Engineering a minibinder against a Hexamita inflata protein

The target is an ankyrin repeat and MYND domain-containing protein from Hexamita inflata, possibly a single domain of it: MFSLGQSISIYKYPNGDIYKGDFVNNQKKGLGTYTWADGTKFEGIFSNDSLQYGTMTWPDGECYQGEFDNGRQHGKGKYSWPGGHVFQGVFKNDQRVNGKMTFKQGHIYQGTFKNDRYDGISTFIYPNGDNLFGKFDNGVFKGIE

The starting binder is a 63-residue minibinder: MVELTDRERRALRFADNPATFPGISPEERQELIDVLPEAFDKLYEQHREERAERERRRREAGR

Co-folded model of the target and the binder:
Amino acid sequence: MFSLGQSISIYKYPNGDIYKGDFVNNQKKGLGTYTWADGTKFEGIFSNDSLQYGTMTWPDGECYQGEFDNGRQHGKGKYSWPGGHVFQGVFKNDQRVNGKMTFKQGHIYQGTFKNDRYDGISTFIYPNGDNLFGKFDNGVFKGIE
Amino acid sequence: MVELTDRERRALRFADNPATFPGISPEERQELIDVLPEAFDKLYEQHREERAERERRRREAGR
């Protein structure tokens, strides 16, 4: 019943979830891994049972790496899709707020989002360098005027 | 549920591989180019409800 070095505990929950890591005062803390029963996996830092920073990987190959708050993507992060699309920027409550969305085909949306849709003054860039700069509203380019 | 139109699906195929569109008129090419921002935005939305539900279940289980 010791552990001076890298002691790692494995806890299997009744619902099928698995936690590998330490507890402090009966709360997950420090570096750990949490695997949900559906195959979703988090690797990173816990504080007071809460995800703080790390990598979330879903069974379909989607991946989020970044900050969390109240169990949600929040703050700086990077989200990638198995098709090769990538978003890097700021999240709030699991939704994109502003940043750079790069599609596997080379197209880019750089700017702001509302309800996870293109919104506000932003730029859409084509692979040849042409771009649309101006107002976007609910995913639709409305122009400069 | 946000669905892609036939033109948006065609535009996405054009973006993937323009070589599969030999002989496309300049006007048709421009039409496909013009819808790409919205087509790409819709791709993200295609599974939005599933992503929201997935995250809800995760938060309930992870305490």
């Amino acid at each position: 019943m010791f552990s001076l070095g890298q002691s790692i505990s494995i806890y299997k929950y009744p619902n099928g979830d698995i936690y590998k890591g330490d507890f402090v005062n009966n709360q997950k803390k420090g570096l750990g891994t949490y695997t949900w029963a559906d195959g979703t996996k988090f690797e990173g830092i816990f504080s007071n049972d809460s995800l703080q920073y790390g990598t979330m990987t879903w069974p379909d190959g989607e991946c989020y790496q970044g900050e969390f708050d109240n169990g949600r993507q929040h703050g700086k992060g990077k989200y990638s899709w198995p098709g090769g699309h990538v978003f890097q920027g700021v999240f709030k409550n699991d939704q994109r707020v502003n940043g750079k969305m790069t599609f596997k085909q080379g197209h880019i949306y750089q700017g702001t989002f509302k309800n996870d849709r293109y919104d506000g003054i932003s730029t859409f860039i084509y692979p040849n360098g042409d771009n649309l700069f101006g107002k976007f509203d609910n995913g639709v380019f409305k122009g400069i005027e | 549920m946000v669905e892609l139109t036939d033109r948006e699906r065609r535009a996405l195929r054009f973006a993937d591989n323009p070589a599969t569109f030999p002989g496309i008129s300049p006007e048709e090419r421009q039409e496909l180019i013009d819808v790409l921002p919205e087509a790409f935005d819709k791709l993200y939305e295609q599974h939005r409800e599933e992503r929201a539900e997935r995250e809800r279940r995760r938060r309930e289980a992870g305490r």

The site is a surface of strands and loops, with aromatic residues such as W36, W58, W81, F103 and Y126 among charged ones such as D94, D116 and R117. The binder lays its second helix across it. All structures and binding changes here come from computation, not measurement. Each mutant is built on the incumbent, the best design so far, and compared with it. Mutated residues belong to the binder, and the partners they touch belong to the target.

D16Y replaces an aspartate in the first helix that grazes target K104 and Q105. The variant's engagement with the target likely fades, and the starting design stays. No reliable pose emerges. Losing a negative charge near K104 may matter, but so faint a contact explains little.

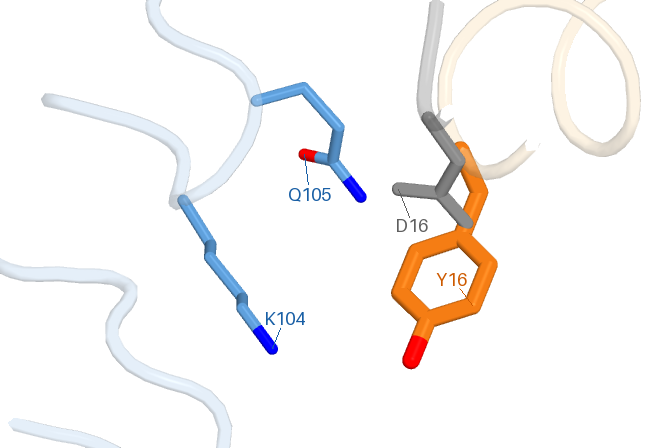
D16Y near target K104 and Q105, with the old side chain gray, the new one orange and target residues blue. Dashes in these pictures mark polar contacts in a single prediction; the text goes by what most predictions agree on, which may be fewer bonds.

E38L/E45A removes two glutamates from the second helix, E38 resting on target V140 and E45 on R117. For this variant, the predicted strength of binding grows, and it becomes the incumbent. L38 lies against G139 as well as V140, while A45 only brushes R117. Elsewhere, binder R48 gains a hydrogen bond to the backbone of target D94, and binder A15, R54 and R58 each lose an interaction. Leucine plausibly suits a valine neighbor better than a carboxylate does, though neither mutation can take sole credit.

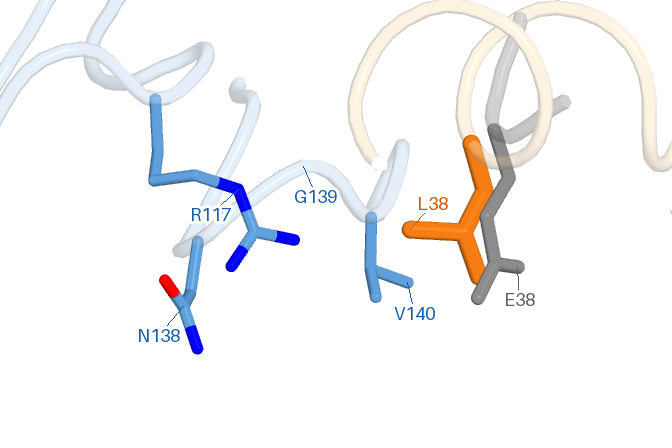
E38L beside target R117, G139 and V140.

D41Y alters an aspartate that sits against target R117, Y118 and G139, forming a salt bridge with R117 and a hydrogen bond with the Y118 backbone. Think of D41Y as a major downgrade to predicted binding. The tyrosine keeps those neighbors and adds N138, but makes neither polar bond. Extra surface apparently cannot replace a well-placed carboxylate.

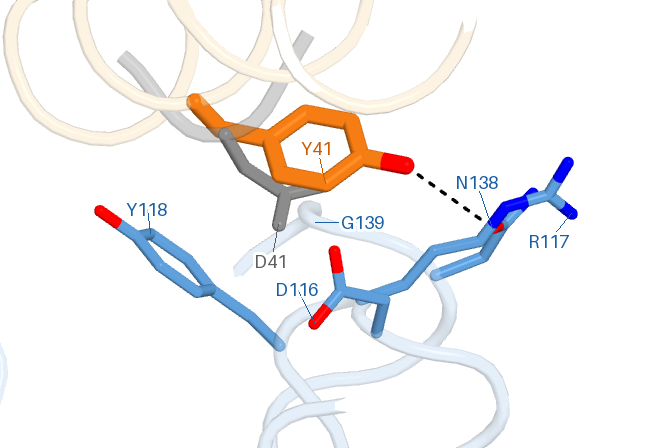
D41Y among target R117, Y118, N138 and G139.

L36N/R48N changes a leucine lying on target Y126 and an arginine that bonds to the D94 backbone and pairs with D116. In silico, L36N/R48N should lower affinity for the target sharply. N36 hardly reaches Y126, and N48 is left with a hydrogen bond to D116. Both asparagines give up packing, a probable cost that cannot be apportioned between them.

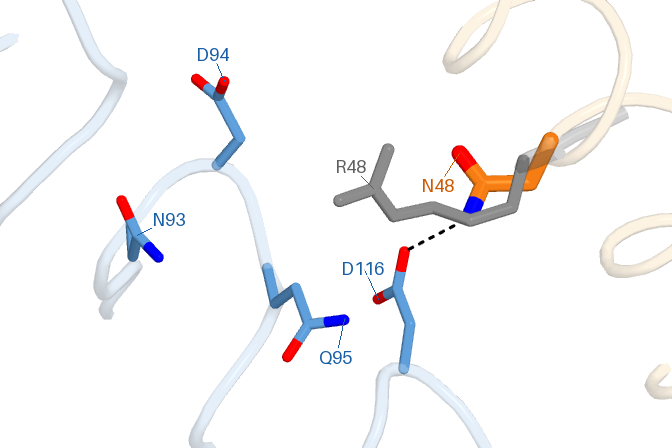
R48N near target D94 and D116.

R58A truncates an arginine near the end of the second helix that lies across target W36 and T40. With R58A in place, modelled binding falls steeply. Alanine still meets W36 but not T40, and binder E55 leaves target W58, bonding to Q73 and approaching the like-charged D94. The long arginine seems to keep this end of the helix seated.

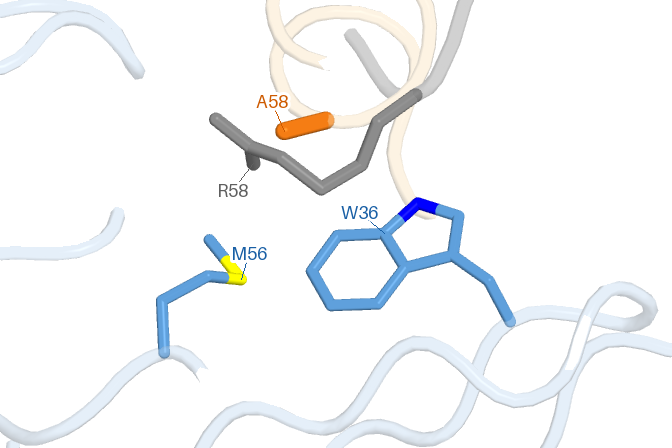
R58A near target W36 and M56, with the old binder laid onto the new pose.

R54Y/E55Q changes two binder residues resting on target W58. R54 also forms a salt bridge with D60, and E55 a hydrogen bond with the tryptophan. Under R54Y/E55Q, computed affinity goes down a long way. Y54 instead bonds to target D38, Q55 scarcely touches W58, and distant binder D16 loses a salt bridge to K104. Letting go of the tryptophan is a likely cause, with either mutation possibly responsible.

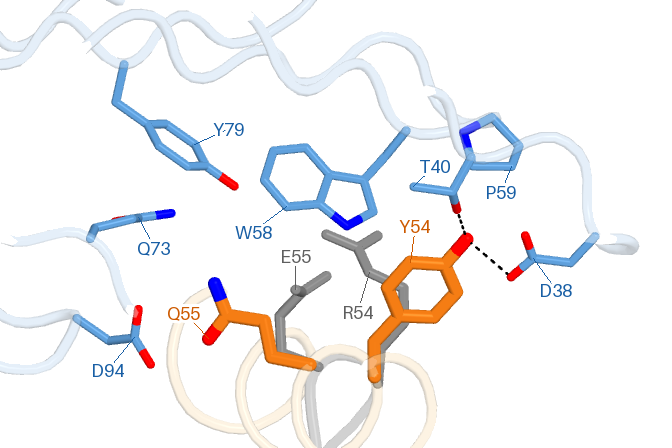
R54Y/E55Q around target D38, W58 and D94.

R51F/R58V replaces arginines that contact target Y79 and the W36 and T40 patch, respectively. The variant's engagement with the target likely fades markedly. The binder shifts, bringing F51 against target W58, Q73 and D94, and V58 against K28, Y34, W36 and F46. Binder R48 loses its hold on D94 and D116. The new hydrophobic contacts apparently do not repay the displacement, which either mutation could cause.

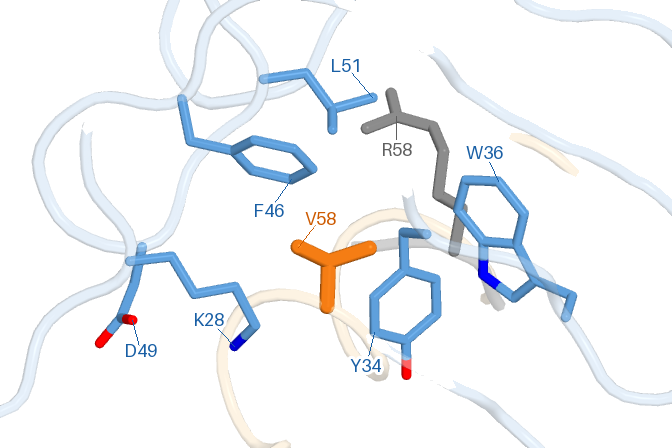
R58V among target K28, Y34, W36 and F46, with the old binder laid onto the new pose.

P37F exchanges a proline that sits on target F124. For the P37F variant, the expected strength of binding shrinks drastically. The prediction settles on no dependable pose. Phenylalanine may be too large for this close approach, and it also removes proline's constraint on the helix backbone.

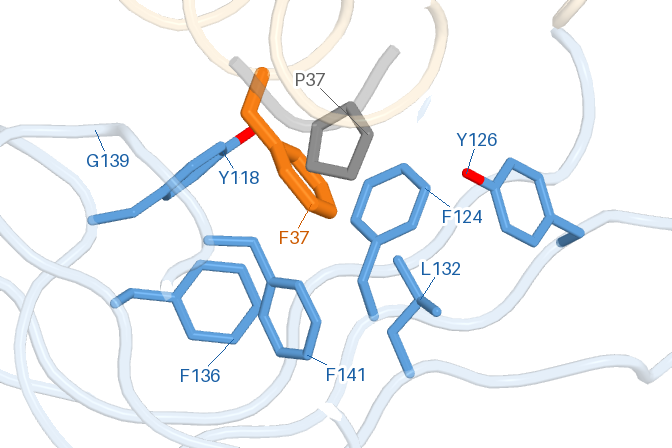
P37F near target Y118, F124, Y126 and L132.

V2Q/L36Y alters a loop valine that skims target R117 and the leucine on Y126. Think of V2Q/L36Y as a severe downgrade to modelled binding. Q2 finds no lasting partner, while Y36 bonds to target H85 and meets F103 in a shifted pose. Binder I33 loses both its packing and its backbone hydrogen bond with Y126. The bulkier ring may force the move, although it is not tested alone.

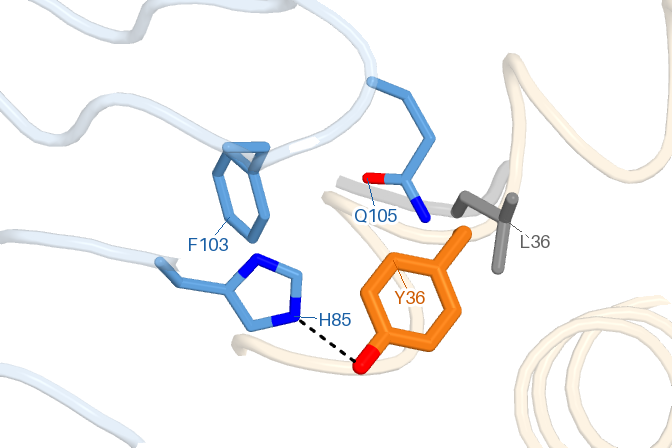
L36Y beside target H85, F103 and Q105, with the old binder laid onto the new pose.

L36I/R59Y changes the same leucine and an arginine that pairs with target D94 while lying against the like-charged R72. In silico, L36I/R59Y should lower affinity considerably. The binder moves again, placing I36 on target Q105 and Y59 on W36, F46 and L51, with a hydrogen bond to the D49 backbone. Binder I33 once more leaves Y126. The tyrosine may draw the helix toward another patch, or the branched isoleucine may fit poorly.

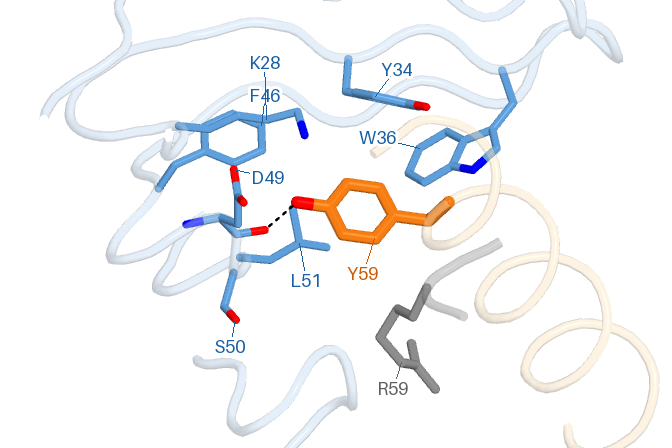
R59Y among target W36, F46, D49 and L51, with the old binder laid onto the new pose.

R48F replaces the arginine that bonds to the backbone of target D94 and forms a salt bridge with D116. With R48F in place, predicted binding rises, and this mutant becomes the incumbent, retaining E38L/E45A. The phenylalanine nestles among target Y79, W81, F91, R96 and D116. As the only mutation, it earns the credit. Filling this aromatic pocket appears to be worth more than the arginine's polar bonds, whereas the earlier asparagine did not fill it.

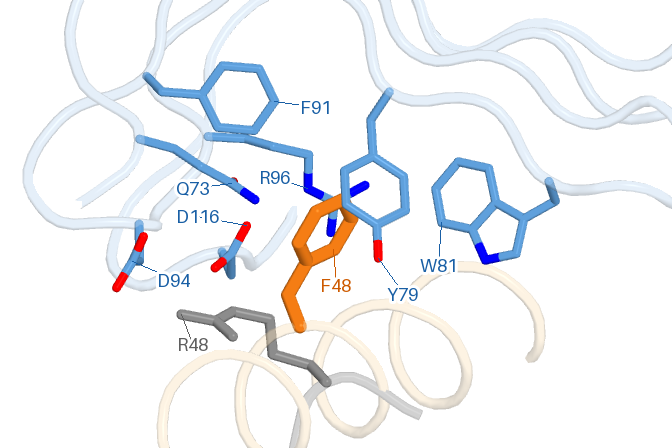
R48F among target Y79, W81, F91, R96 and D116.

D34N/E55Q turns two acids into amides. D34 lightly touches target Y126, and E55 both rests on and bonds to target W58. Under D34N/E55Q, expected affinity goes down substantially. N34 stays as marginal as its predecessor, but Q55 leaves the tryptophan for D94. Both mutants containing E55Q weaken the W58 contact, which suggests a preference for glutamate without isolating it.

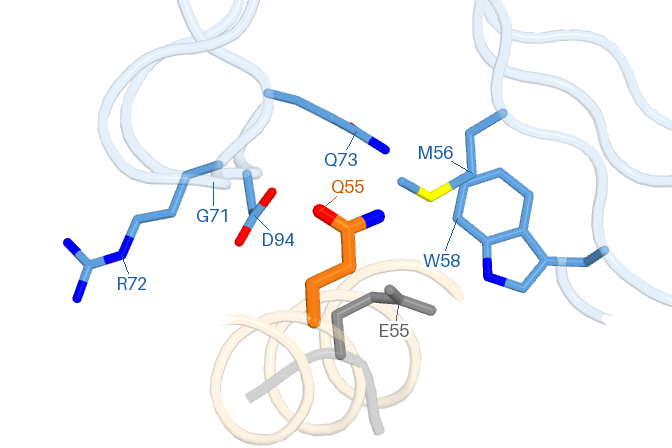
E55Q near target W58, Q73 and D94.

D41E/H47S lengthens the aspartate held by target R117 and the Y118 backbone, and shortens a histidine that bonds to E62 and W81 while packing against the latter. The variant's engagement with the target likely fades greatly. E41 preserves the salt bridge but loses the backbone bond, and S47 preserves the hydrogen bonds but loses the packing. Exact reach at 41, ring surface at 47, or both seem to matter.

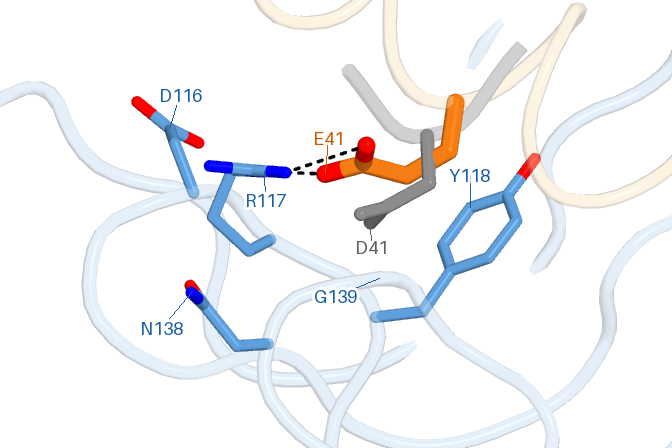
D41E beside target R117, Y118 and G139.

Y44R replaces a tyrosine surrounded by target W81, H85, M101 and F103, with a hydrogen bond to H85. For the Y44R variant, the computed strength of binding shrinks sharply. No trustworthy pose is found. A flexible, charged side chain probably makes a poor substitute for a ring in this largely nonpolar hollow.

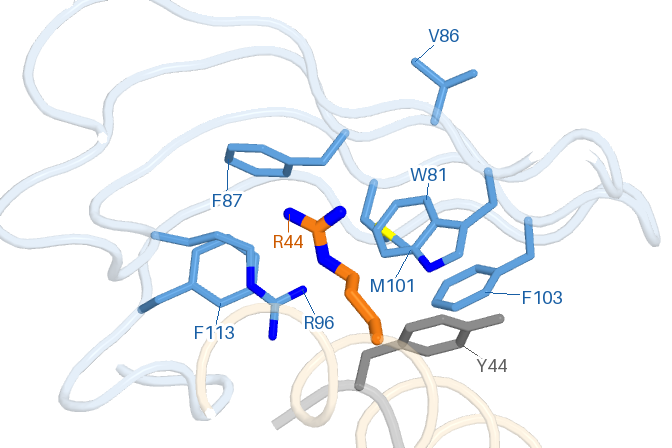
Y44R near target W81, R96, M101 and F103, with the variant laid onto the earlier design's pose.

R59N shortens an arginine that now bonds to the backbone of target G71, lies against R72 and pairs with D94. Think of R59N as a roughly neutral edit for predicted binding, so the incumbent stays. N59 gives up those contacts and merely grazes target W36. The arginine's attractions may be offset by repulsion from R72, or count for little at the edge of the site.

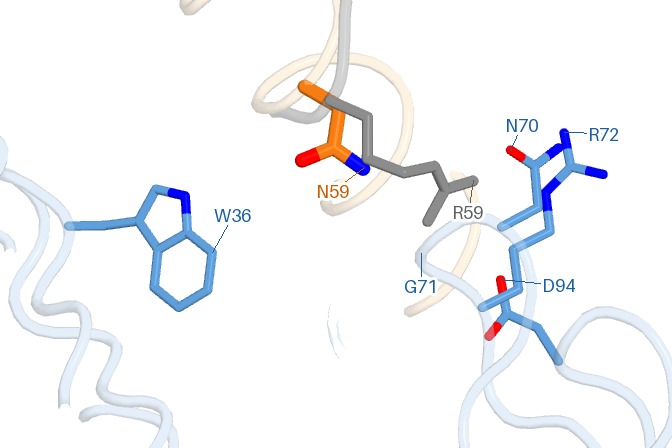
R59N near target W36, G71, R72 and D94.

I33L/L38E changes the isoleucine that packs against target Y126 and bonds to it through the backbone, and returns the leucine on G139 and V140 to glutamate. In silico, I33L/L38E should lower affinity by a wide margin. L33 keeps both interactions, while E38 touches only V140. This points toward leucine's value at 38, though a subtler cost of I33L is not excluded.

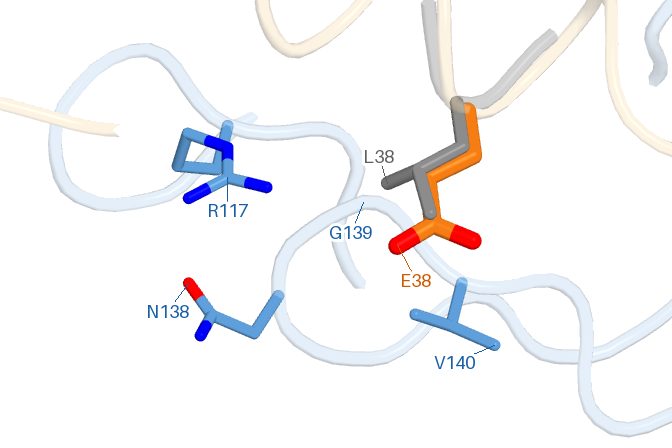
L38E beside target G139 and V140.

A45P/R59Y changes an alanine in slight contact with target R96, D116 and R117, along with the arginine beside G71, R72 and D94. With A45P/R59Y in place, modelled binding falls heavily. No credible pose results. Proline in mid-helix removes a backbone hydrogen bond and may distort the binding face, but R59Y also appeared in an earlier poor mutant and could contribute.

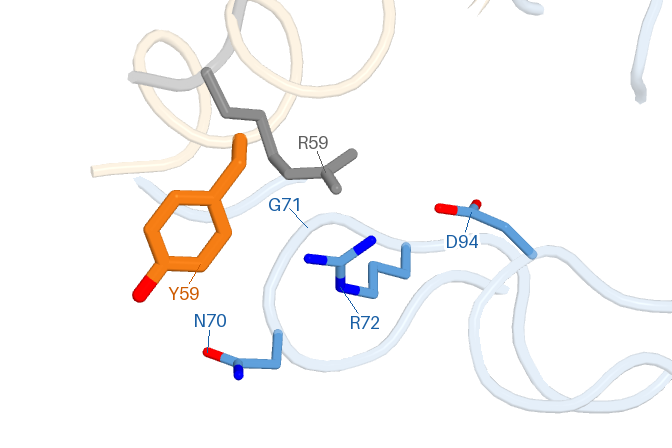
R59Y near target G71, R72 and D94.

The best design overall carries E38L/E45A/R48F, has a confidently modelled interface and is predicted to bind far better than the start: MVELTDRERRALRFADNPATFPGISPEERQELIDVLPLAFDKLYAQHFEERAERERRRREAGR

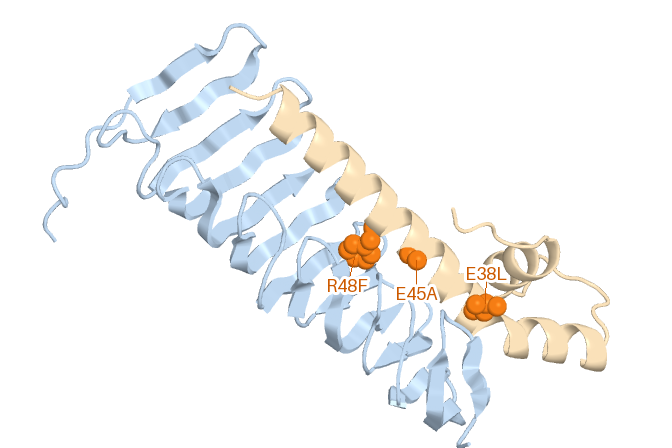
The final complex, with the target pale blue, the binder pale orange and side chains that differ from the start as orange spheres.

For this target, the predictions favor a long helix with aromatic residues at its center. Binder F48 fills the pocket of target Y79, W81 and F91, and binder Y44 meets W81, H85, M101 and F103, with the unmutated F40 alongside. Toward the start of the helix, they favor compact proline at 37, aspartate at 41 for target R117 and the Y118 backbone, and probably leucine at 38 for V140. Toward its end, they favor arginine at 58 over target W36 and probably glutamate at 55 on target W58. Binder D16 is also worth keeping opposite K104. L36, H47, R51 and R54 are sensible to retain, though they were changed only in pairs, while position 59 tolerates asparagine.

The predictions disfavor a ring at 16, 37 or 41, arginine at 44, a short side chain at 58, and probably proline in mid-helix or tyrosine at 59. Added hydrophobic surface is favored where it fills a pocket within the existing pose, and disfavored where it displaces the helix or costs the polar bonds at 41.